# Redesigning a nanobody against a LuxR family regulator

The starting design was a nanobody modelled against a LuxR family transcriptional regulator from Cytophagaceae, or possibly one domain of it. Every structure here was computed, and every effect on binding is a prediction rather than a measurement.

Target: MKKSSQFSDFDFTSREIEILRLAKNAYSCKEIADLLFISELTVRKHRQNILLKIGCTGKKEFRKFLREIILPPP

Starting nanobody: QVQLQESGGGLVQPGGSLRLSCAASGRISSPRAMSWFRQAPGKEREFVATADFVRDATFYADSVQGRFTVSRDNAKNTVYLQMNSLKPEDTAVYYCAIADSLPSGSTKHYWGQGTQVTVSS

Predicted complex (target, then binder):
Amino acid sequence: MKKSSQFSDFDFTSREIEILRLAKNAYSCKEIADLLFISELTVRKHRQNILLKIGCTGKKEFRKFLREIILPPP
Amino acid sequence: QVQLQESGGGLVQPGGSLRLSCAASGRISSPRAMSWFRQAPGKEREFVATADFVRDATFYADSVQGRFTVSRDNAKNTVYLQMNSLKPEDTAVYYCAIADSLPSGSTKHYWGQGTQVTVSS
């Protein structure tokens, strides 16, 4: 896994950043889908693309990433 | 079944403010969230803000964070979008949407017709 706390190191799309922000706040895929008005399947596809970009292979590794990542400032 | 009506759009100078309203009517079961989206000419519709009724939280797109505020009037099934420090790039049709949780466990999405916001000198 690439060790970085900067979102720009991963070339995330705007939609991926939105999903990461919600996931960082412990939103489930279903909840994210409801809030962004997309299907749960679409949310899961975005999460797969995020995992590929960061090189994460496990749930614990992803949760660590979520704690440490610095997303674009508000 | 559910009708959404946006209002409050118009023409405003850069740096100005507008307040959009979205009133939901009809047969609403259990509202999950009301969200704002916008679409500029020739661009894809993009997320702006959401009021999450279940977790009692709000979320914003990065491009509007700190300038826009979403709020709710529970008594009237109405959500507001206060838009401050408006920029020409905020020019778009703004859409309101509601996610309604049905007893079946599925979620039904409804969209308003949109209201035009134009930021220009």
């Amino acid at each position: 896994m690439k060790k970085s706390s900067q979102f720009s190191d991963f070339d995330f799309t705007s939609r991926e950043i939105e999903i990461l922000r919600l996931a960082k706040n412990a939103y489930s895929c279903k909840e994210i889908a409801d809030l962004l008005f997309i299907s749960e399947l679409t949310v899961r596809k975005h999460r797969q693309n995020i995992l590929l970009k960061i090189g994460c292979t496990g749930k614990k590794e992803f949760r660590k990433f979520l704690r440490e990542i610095i997303l674009p400032p508000p | 079944q559910v009708q959404l009506q946006e209002s409050g759009g118009g023409l405003v100078q850069p740096g100005g403010s507008l307040r959009l309203s979205c009133a939901a009517s009809g047969r609403i079961s259990s509202p999950r969230a009301m969200s704002w989206f916008r679409q500029a000419p020739g661009k894809e519709r993009e997320f702006v803000a959401t009021a999450d009724f279940v977790r009692d939280a709000t979320f914003y797109a990065d491009s509007v964070q700190g300038r826009f505020t979403v709020s709710r009037d529970n008594a009237k099934n109405t959500v507001y979008l206060q838009m401050n420090s408006l920029k020409p790039e905020d020019t778009a049709v703004y859409y309101c949407a509601i996610a309604d949780s049905l007893p079946s466990g599925s979620t039904k999405h409804y969209w308003g017709q949109g209201t035009q916001v134009t930021v220009s000198s």

Residues are numbered sequentially along each chain, not by an antibody scheme. The nanobody's CDR1 and CDR2 lay against the target's Tyr27, Glu31 and Leu35, while CDR3 reached target Lys30, Asp34 and Phe37. Framework aromatics covered the target's Leu36 and Phe37. Each variant was compared with the baseline, the best design up to that point. Substituted residues are always the nanobody's, and the partners they touch are the target's.

1. The first variant changed Arg32 to Leu and Phe59 to Thr. Arg32, in CDR1, had formed a salt bridge with Glu31 and touched Leu35, while Phe59, in CDR2, rested on Leu22, Tyr27 and Leu35. Predicted affinity was much lower, and no reliable binding pose emerged. Losing the charge pair, the aromatic cover or both could explain it.

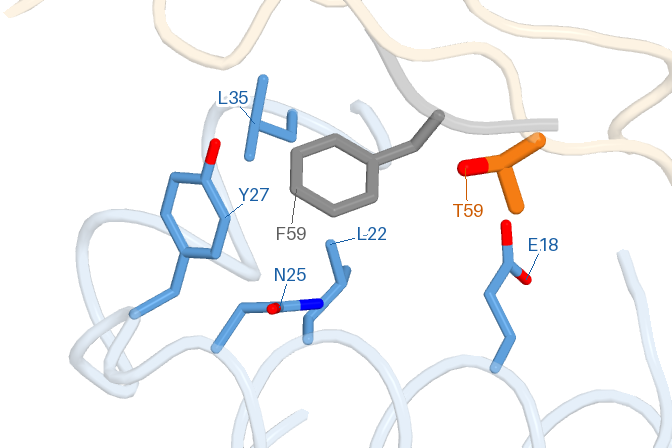
Phe59 to Thr near target Leu22, Tyr27 and Leu35, with the old side chain gray, the new one orange and the target's residues blue. Dashes in these pictures mark polar contacts in a single prediction; the text follows the consensus of the predictions, so the two can differ.

2. Next came Ser35 to Tyr, Ala97 to Met and Thr107 to Tyr. Ser35 had hydrogen-bonded to the backbone of target Leu35 and, like Ala97, touched target Phe37. Thr107 had hydrogen-bonded to Lys30 and Asp34. Predicted affinity was lower, with the pose uncertain. The larger side chains may have crowded the interface.

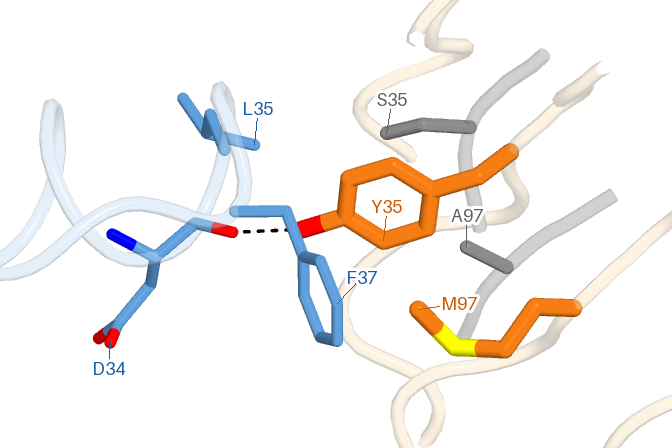
Ser35 to Tyr and Ala97 to Met beside target Asp34, Leu35 and Phe37.

3. This variant combined Arg55 to Ser, Ala97 to Lys and Thr107 to Asp. Arg55, in CDR2, had hydrogen-bonded to the backbone of Asn25 and Ala26, lain against Tyr27 and paired with Glu31. The other two had met target Phe37, Lys30 and Asp34. The result was far lower predicted affinity and no dependable pose. Serine is too short to do arginine's jobs, and an aspartate near Asp34 risks repulsion.

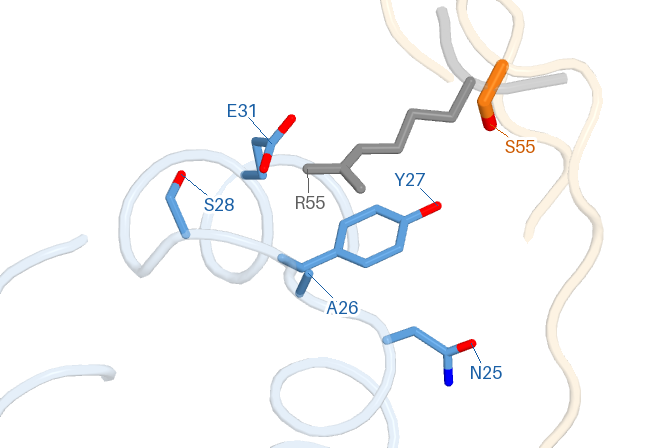
Arg55 to Ser, overlaid on the earlier pose, near target Asn25, Ala26, Tyr27 and Glu31.

4. Arg32 to Asn and Phe59 to Met were joined by Gly105 to Lys, at a CDR3 position that had grazed Lys30. The first two had held Glu31 and the patch around Leu22. Predicted affinity was much lower, and the placement was unresolved. Neutral asparagine cannot form a salt bridge, and the new lysine may have faced a like charge.

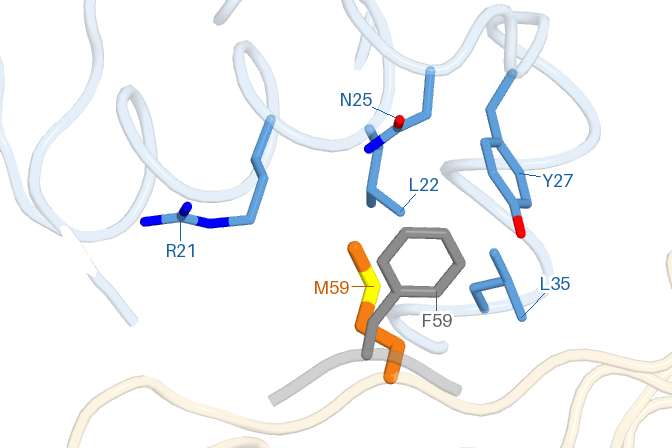
Phe59 to Met among target Leu22, Asn25, Tyr27 and Leu35.

5. Asp52 to Asn and Arg55 to Gly both altered CDR2 residues that touched Tyr27, the aspartate through a hydrogen bond. The pair gave sharply lower predicted affinity and no trustworthy pose. Asparagine can still hydrogen-bond, so removing the arginine side chain seems the likelier cause.

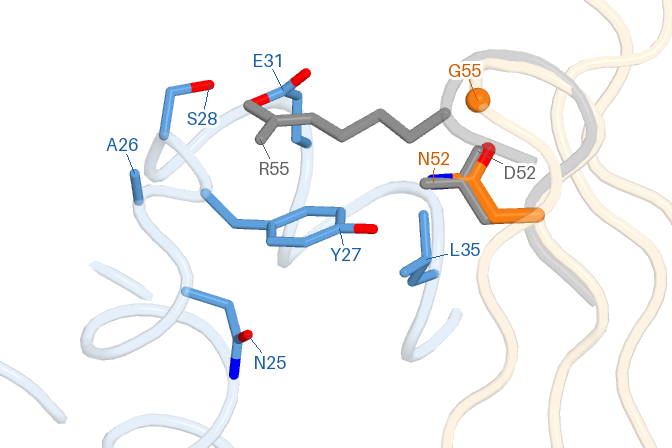
Asp52 to Asn and Arg55 to Gly, overlaid on the earlier pose, around target Tyr27 and Glu31.

6. Arg55 to Ser returned, with Ile98 to Ser and Thr107 to Asn. Arg55 had bridged to Glu31, Ile98 had only brushed target Phe37, and Thr107 had bonded to Lys30 and Asp34. Predicted affinity was again far lower, without a settled pose. A similar result with different companions added to the suspicion that Arg55 mattered.

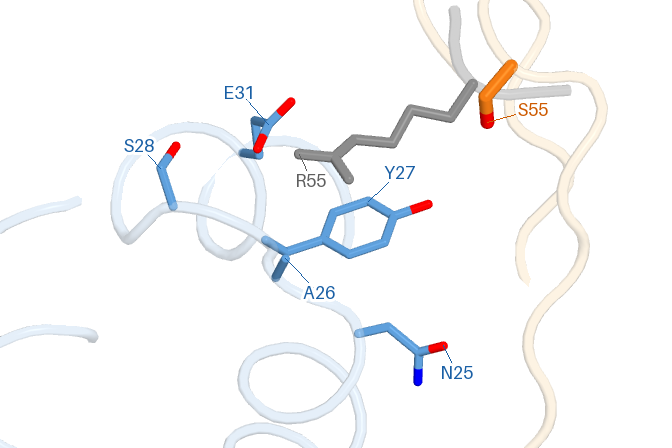
Arg55 to Ser, placed on the earlier pose, beside target Asn25, Tyr27 and Glu31.

7. The next substitutions were Ala33 to Tyr and Ser106 to Asp. Ala33, in CDR1, had touched only Leu35, and Ser106 had no steady partner. Predicted affinity was higher, and this became the baseline. Tyr33 spread across Tyr27, Asp34 and Leu35, although the nanobody's Ser35 lost its contacts. Asp106 made no lasting contact, so the ring filling spare room is the more plausible explanation.

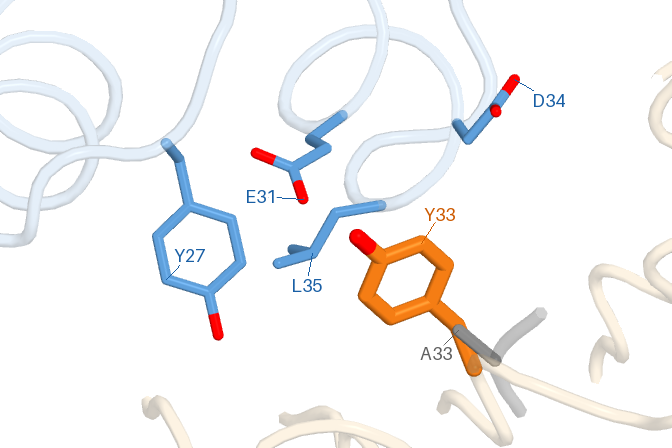
Ala33 to Tyr against target Tyr27, Asp34 and Leu35.

8. Thr50 to Gln, Arg55 to Met and Ala97 to Val replaced residues that had touched target Leu35, the stretch from Asn25 to Glu31, and Phe37, respectively. Predicted affinity was much lower, and no convincing pose was found. Methionine has much of arginine's length but lacks its charge and hydrogen-bond donors, which may have been decisive.

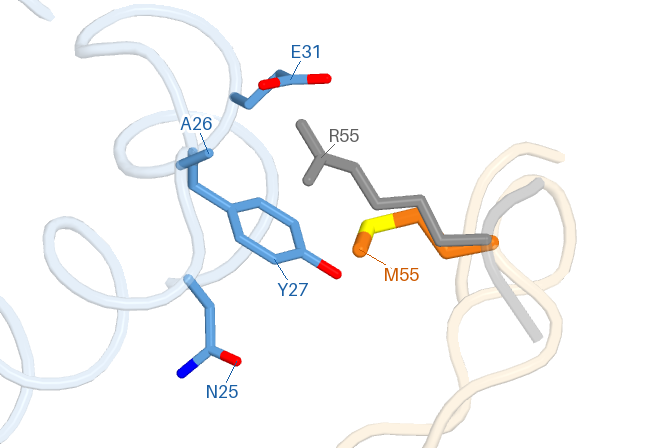
Arg55 to Met, overlaid on the earlier pose, near target Asn25, Ala26, Tyr27 and Glu31.

9. This variant made Arg32 to Gln, Tyr33 to Arg and Ala57 to Asn. Arg32 had paired with Glu31, Tyr33 had covered Tyr27, Asp34 and Leu35, and Ala57 had just reached Tyr27. Much lower predicted affinity followed, with an uncertain pose. Moving the positive charge one position along apparently could not replace the original salt bridge and ring.

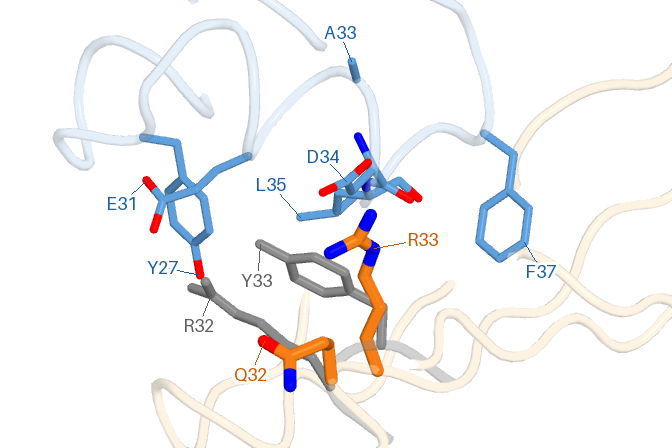
Arg32 to Gln and Tyr33 to Arg, overlaid on the earlier pose, near target Glu31, Asp34 and Leu35.

10. Tyr33 to Val, Arg55 to Phe and Ala99 to Leu changed a residue in each CDR. The first two had shared Tyr27, and Ala99 had sat against target Phe37. Predicted affinity was far lower, and the binding mode was unclear. Phenylalanine might stack on Tyr27, but it cannot supply arginine's polar bonds.

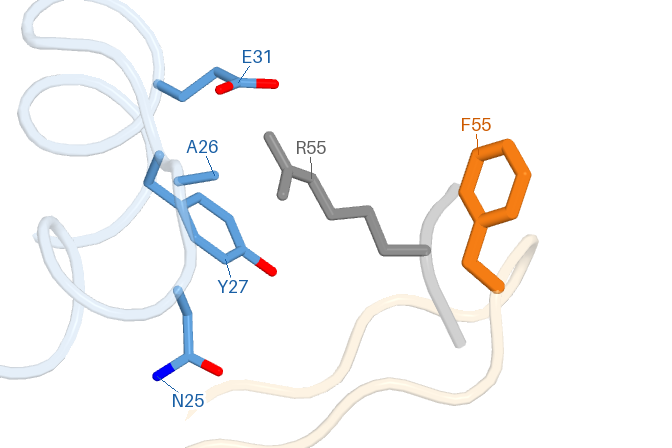
Arg55 to Phe, placed on the earlier pose, beside target Asn25, Tyr27 and Glu31.

11. Arg32 to Lys was paired with Phe59 to Ile. Arg32 had bridged to Glu31, and Phe59 in this baseline lay on Leu22, Asn25 and Tyr27. Predicted affinity was lower. Lys32 paired with Asp34 instead, close to the like-charged Lys30. Ile59 touched Leu22, Tyr27 and Leu35 but not Asn25, and the nanobody's Arg55 lost its bond to Asn25 too. Keeping charge and hydrophobicity seemingly did not preserve the geometry.

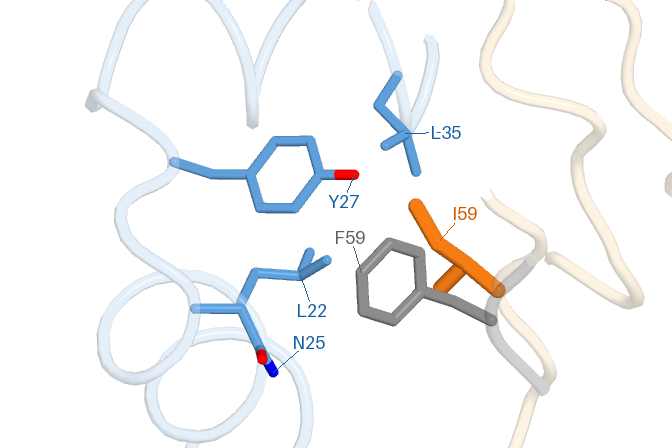
Phe59 to Ile among target Leu22, Asn25, Tyr27 and Leu35.

12. Asp52 to Lys and Phe59 to Pro replaced a hydrogen-bond partner of Tyr27 and the ring lying beside it. Predicted affinity was much lower, with no reliable pose. The charge reversal probably broke that bond, and proline may have distorted the backbone.

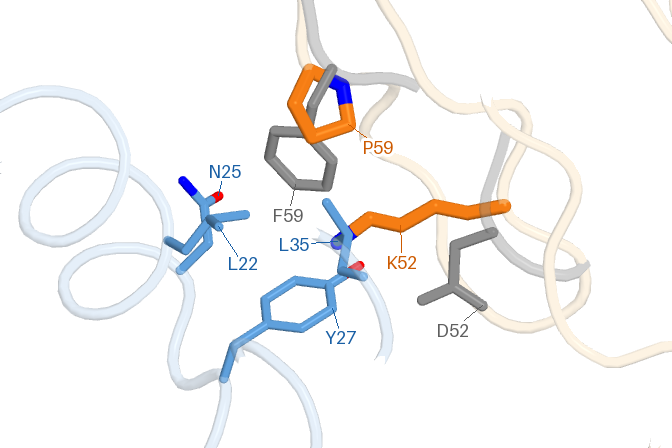
Asp52 to Lys and Phe59 to Pro, overlaid on the earlier pose, near target Leu22 and Tyr27.

13. Tyr33 to Val came with Gly105 to Thr. The tyrosine had spanned Tyr27, Asp34 and Leu35, while the glycine had skimmed Lys30. This gave far lower predicted affinity and an unresolved pose. Since alanine had been tolerated at position 33, lost contacts alone do not explain it. Branched side chains may have strained either loop.

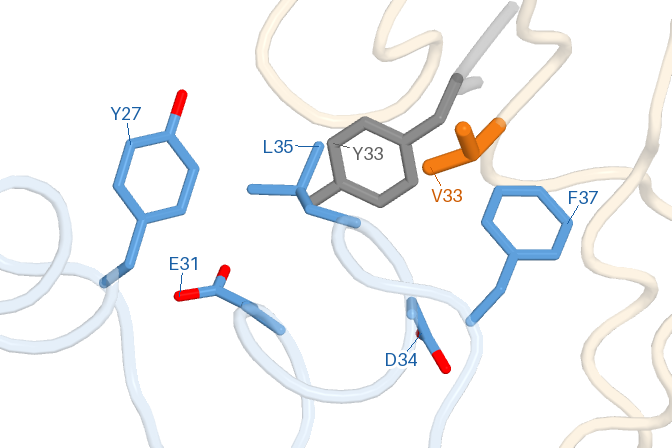
Tyr33 to Val near target Tyr27, Asp34 and Leu35.

14. Ala97 to Ser and His109 to Arg both lay in CDR3. Each old residue had touched target Phe37, and the histidine also met Asp34. Predicted affinity was higher, making this the new baseline. Arg109 stayed on target Phe37 and hydrogen-bonded to the Asp34 backbone, while Ser97 had no steady contact. Elsewhere, the nanobody's Tyr33 bonded to the Glu31 backbone, its Asp62 traded Arg21 for Ser14, and its Thr107 let go of Lys30. Arginine's reach probably helped, though it was not tested alone.

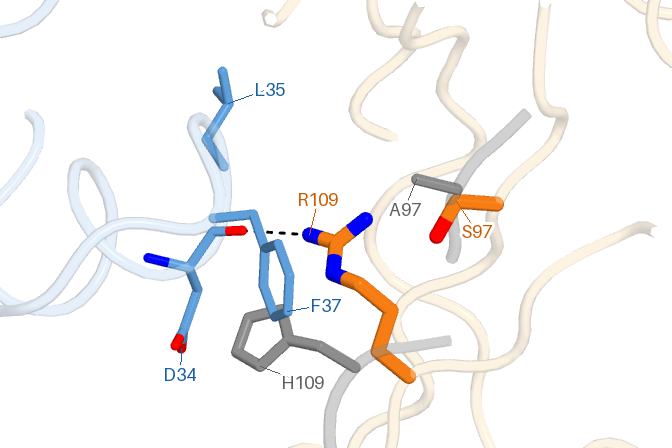
Ala97 to Ser and His109 to Arg beside target Asp34 and Phe37.

15. Arg55 to Leu, Ala57 to Val and Arg109 to Leu came together. Both arginines had bonded to the target's backbone, and Ala57 had lightly touched Tyr27. Predicted affinity was much lower, and the pose was in doubt. Leucine side chains cannot donate hydrogen bonds, so both attachments were presumably lost.

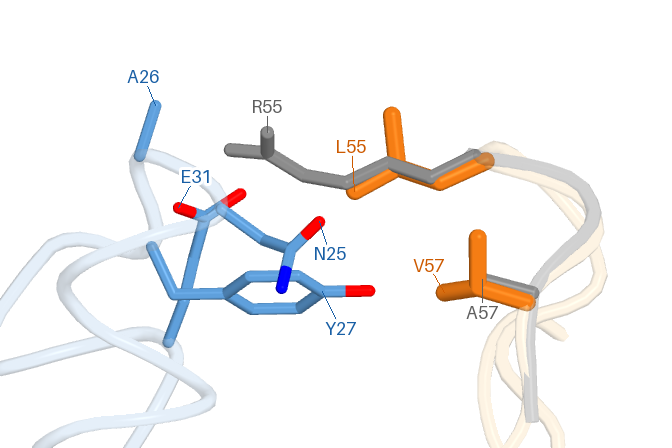
Arg55 to Leu and Ala57 to Val, overlaid on the earlier pose, near target Asn25, Tyr27 and Glu31.

16. This variant carried Pro31 to Ile, Tyr33 to Trp and Ser101 to Leu. Only the tyrosine had steady contacts, with the Glu31 backbone, Asp34 and Leu35. It had higher predicted affinity and took over as the baseline. Trp33 lay on Tyr27 and Leu35 and hydrogen-bonded to Asp34, and the nanobody's Asp106 gained a salt bridge to Lys30. The broad indole and its NH plausibly suited this mixed surface. Ile31 and Leu101 had no stable partners but may have helped indirectly.

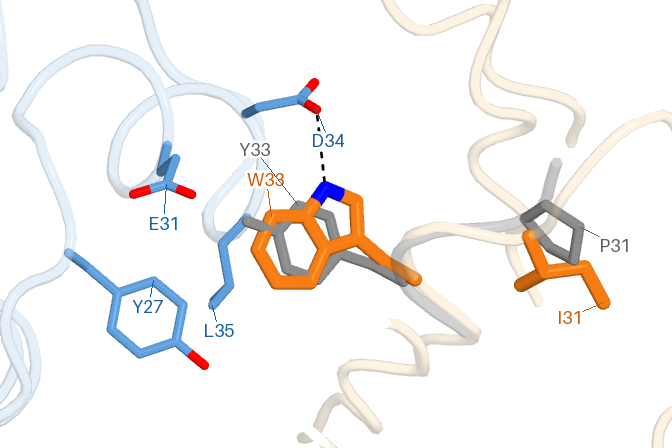
Pro31 to Ile and Tyr33 to Trp near target Tyr27, Asp34 and Leu35.

17. Arg32 to Met, Phe59 to Ile and Arg109 to Tyr replaced residues that had held Glu31, the Leu22 patch and the Asp34 backbone, respectively. Predicted affinity was far lower, with no dependable pose. The loss was steeper than when Ile59 accompanied Lys32, perhaps because two positive charges were now gone.

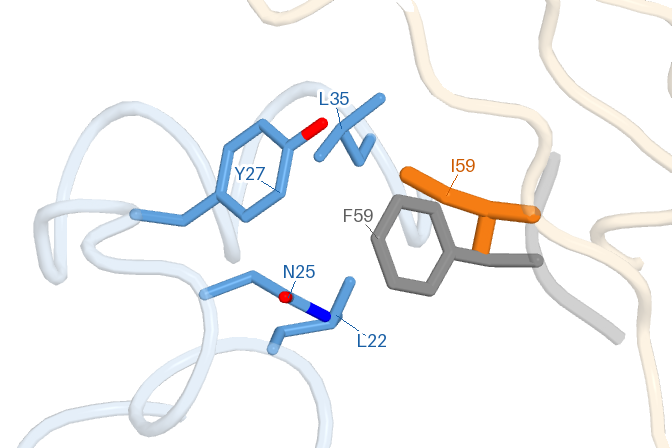
Phe59 to Ile beside target Leu22, Asn25 and Tyr27.

18. Trp33 to Asn was combined with Arg55 to Lys. Trp33 had engaged Tyr27, Asp34 and Leu35, and Arg55 had held Asn25, Ala26, Tyr27 and Glu31. Predicted affinity was much lower. Asn33 only grazed Asp34, and Lys55 kept just its contact with Tyr27. The nanobody's Arg109 gained a salt bridge to Asp34, but its Asp106 and Thr107 lost their partners. Charge alone apparently could not replace arginine's forked set of hydrogen-bond donors.

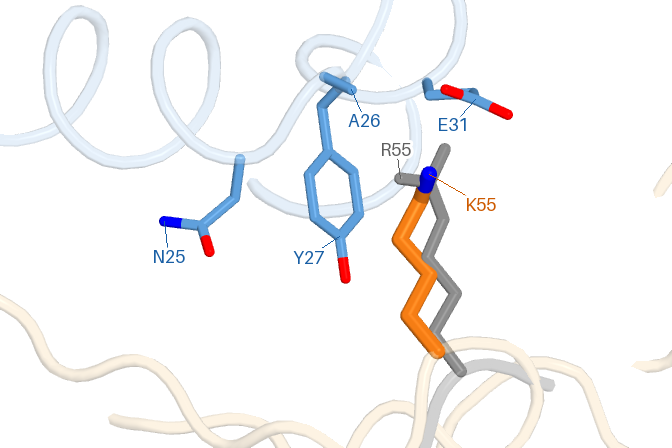
Arg55 to Lys near target Asn25, Ala26, Tyr27 and Glu31.

The best design was variant 16, with far higher predicted affinity than the start and a moderately confident interface. It carried Ile31, Trp33, Ser97, Leu101, Asp106 and Arg109.

Final nanobody: QVQLQESGGGLVQPGGSLRLSCAASGRISSIRWMSWFRQAPGKEREFVATADFVRDATFYADSVQGRFTVSRDNAKNTVYLQMNSLKPEDTAVYYCSIADLLPSGDTKRYWGQGTQVTVSS

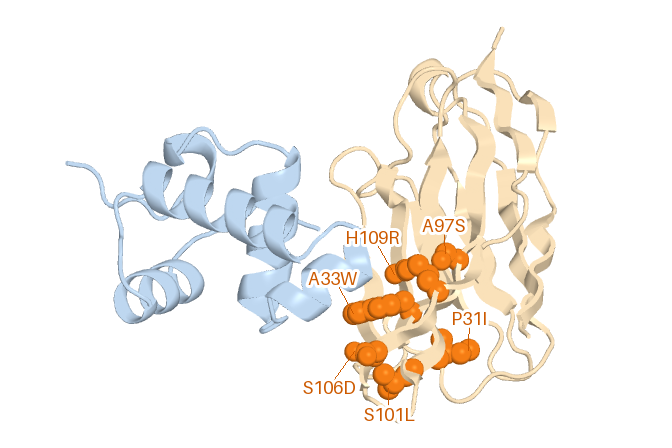
The final complex, with the target pale blue, the nanobody pale orange and the side chains that differ from the start as orange spheres.

For this target, the predictions favor arginines at nanobody positions 32 and 55, both paired with target Glu31, the latter also bonding to the backbone of Asn25 and Ala26. They favor a large aromatic at position 33 over the target's Tyr27, Asp34 and Leu35, and phenylalanine at 59 over its Leu22 and Tyr27. In CDR3, the best model had Arg109 and Thr107 bonding to target Asp34, and Asp106 paired with target Lys30. The nanobody's Asp52 kept its bond to target Tyr27, and its Phe37, Phe47 and Trp111 covered the target's hydrophobic run from Leu35 to Phe37.

The predictions argue against replacing Arg32, Arg55 or Phe59, even with similar residues, against shrinking the ring at 33, and against adding bulk at 97 or 105. Because substitutions always came in groups, these preferences remain inferences from recurring patterns.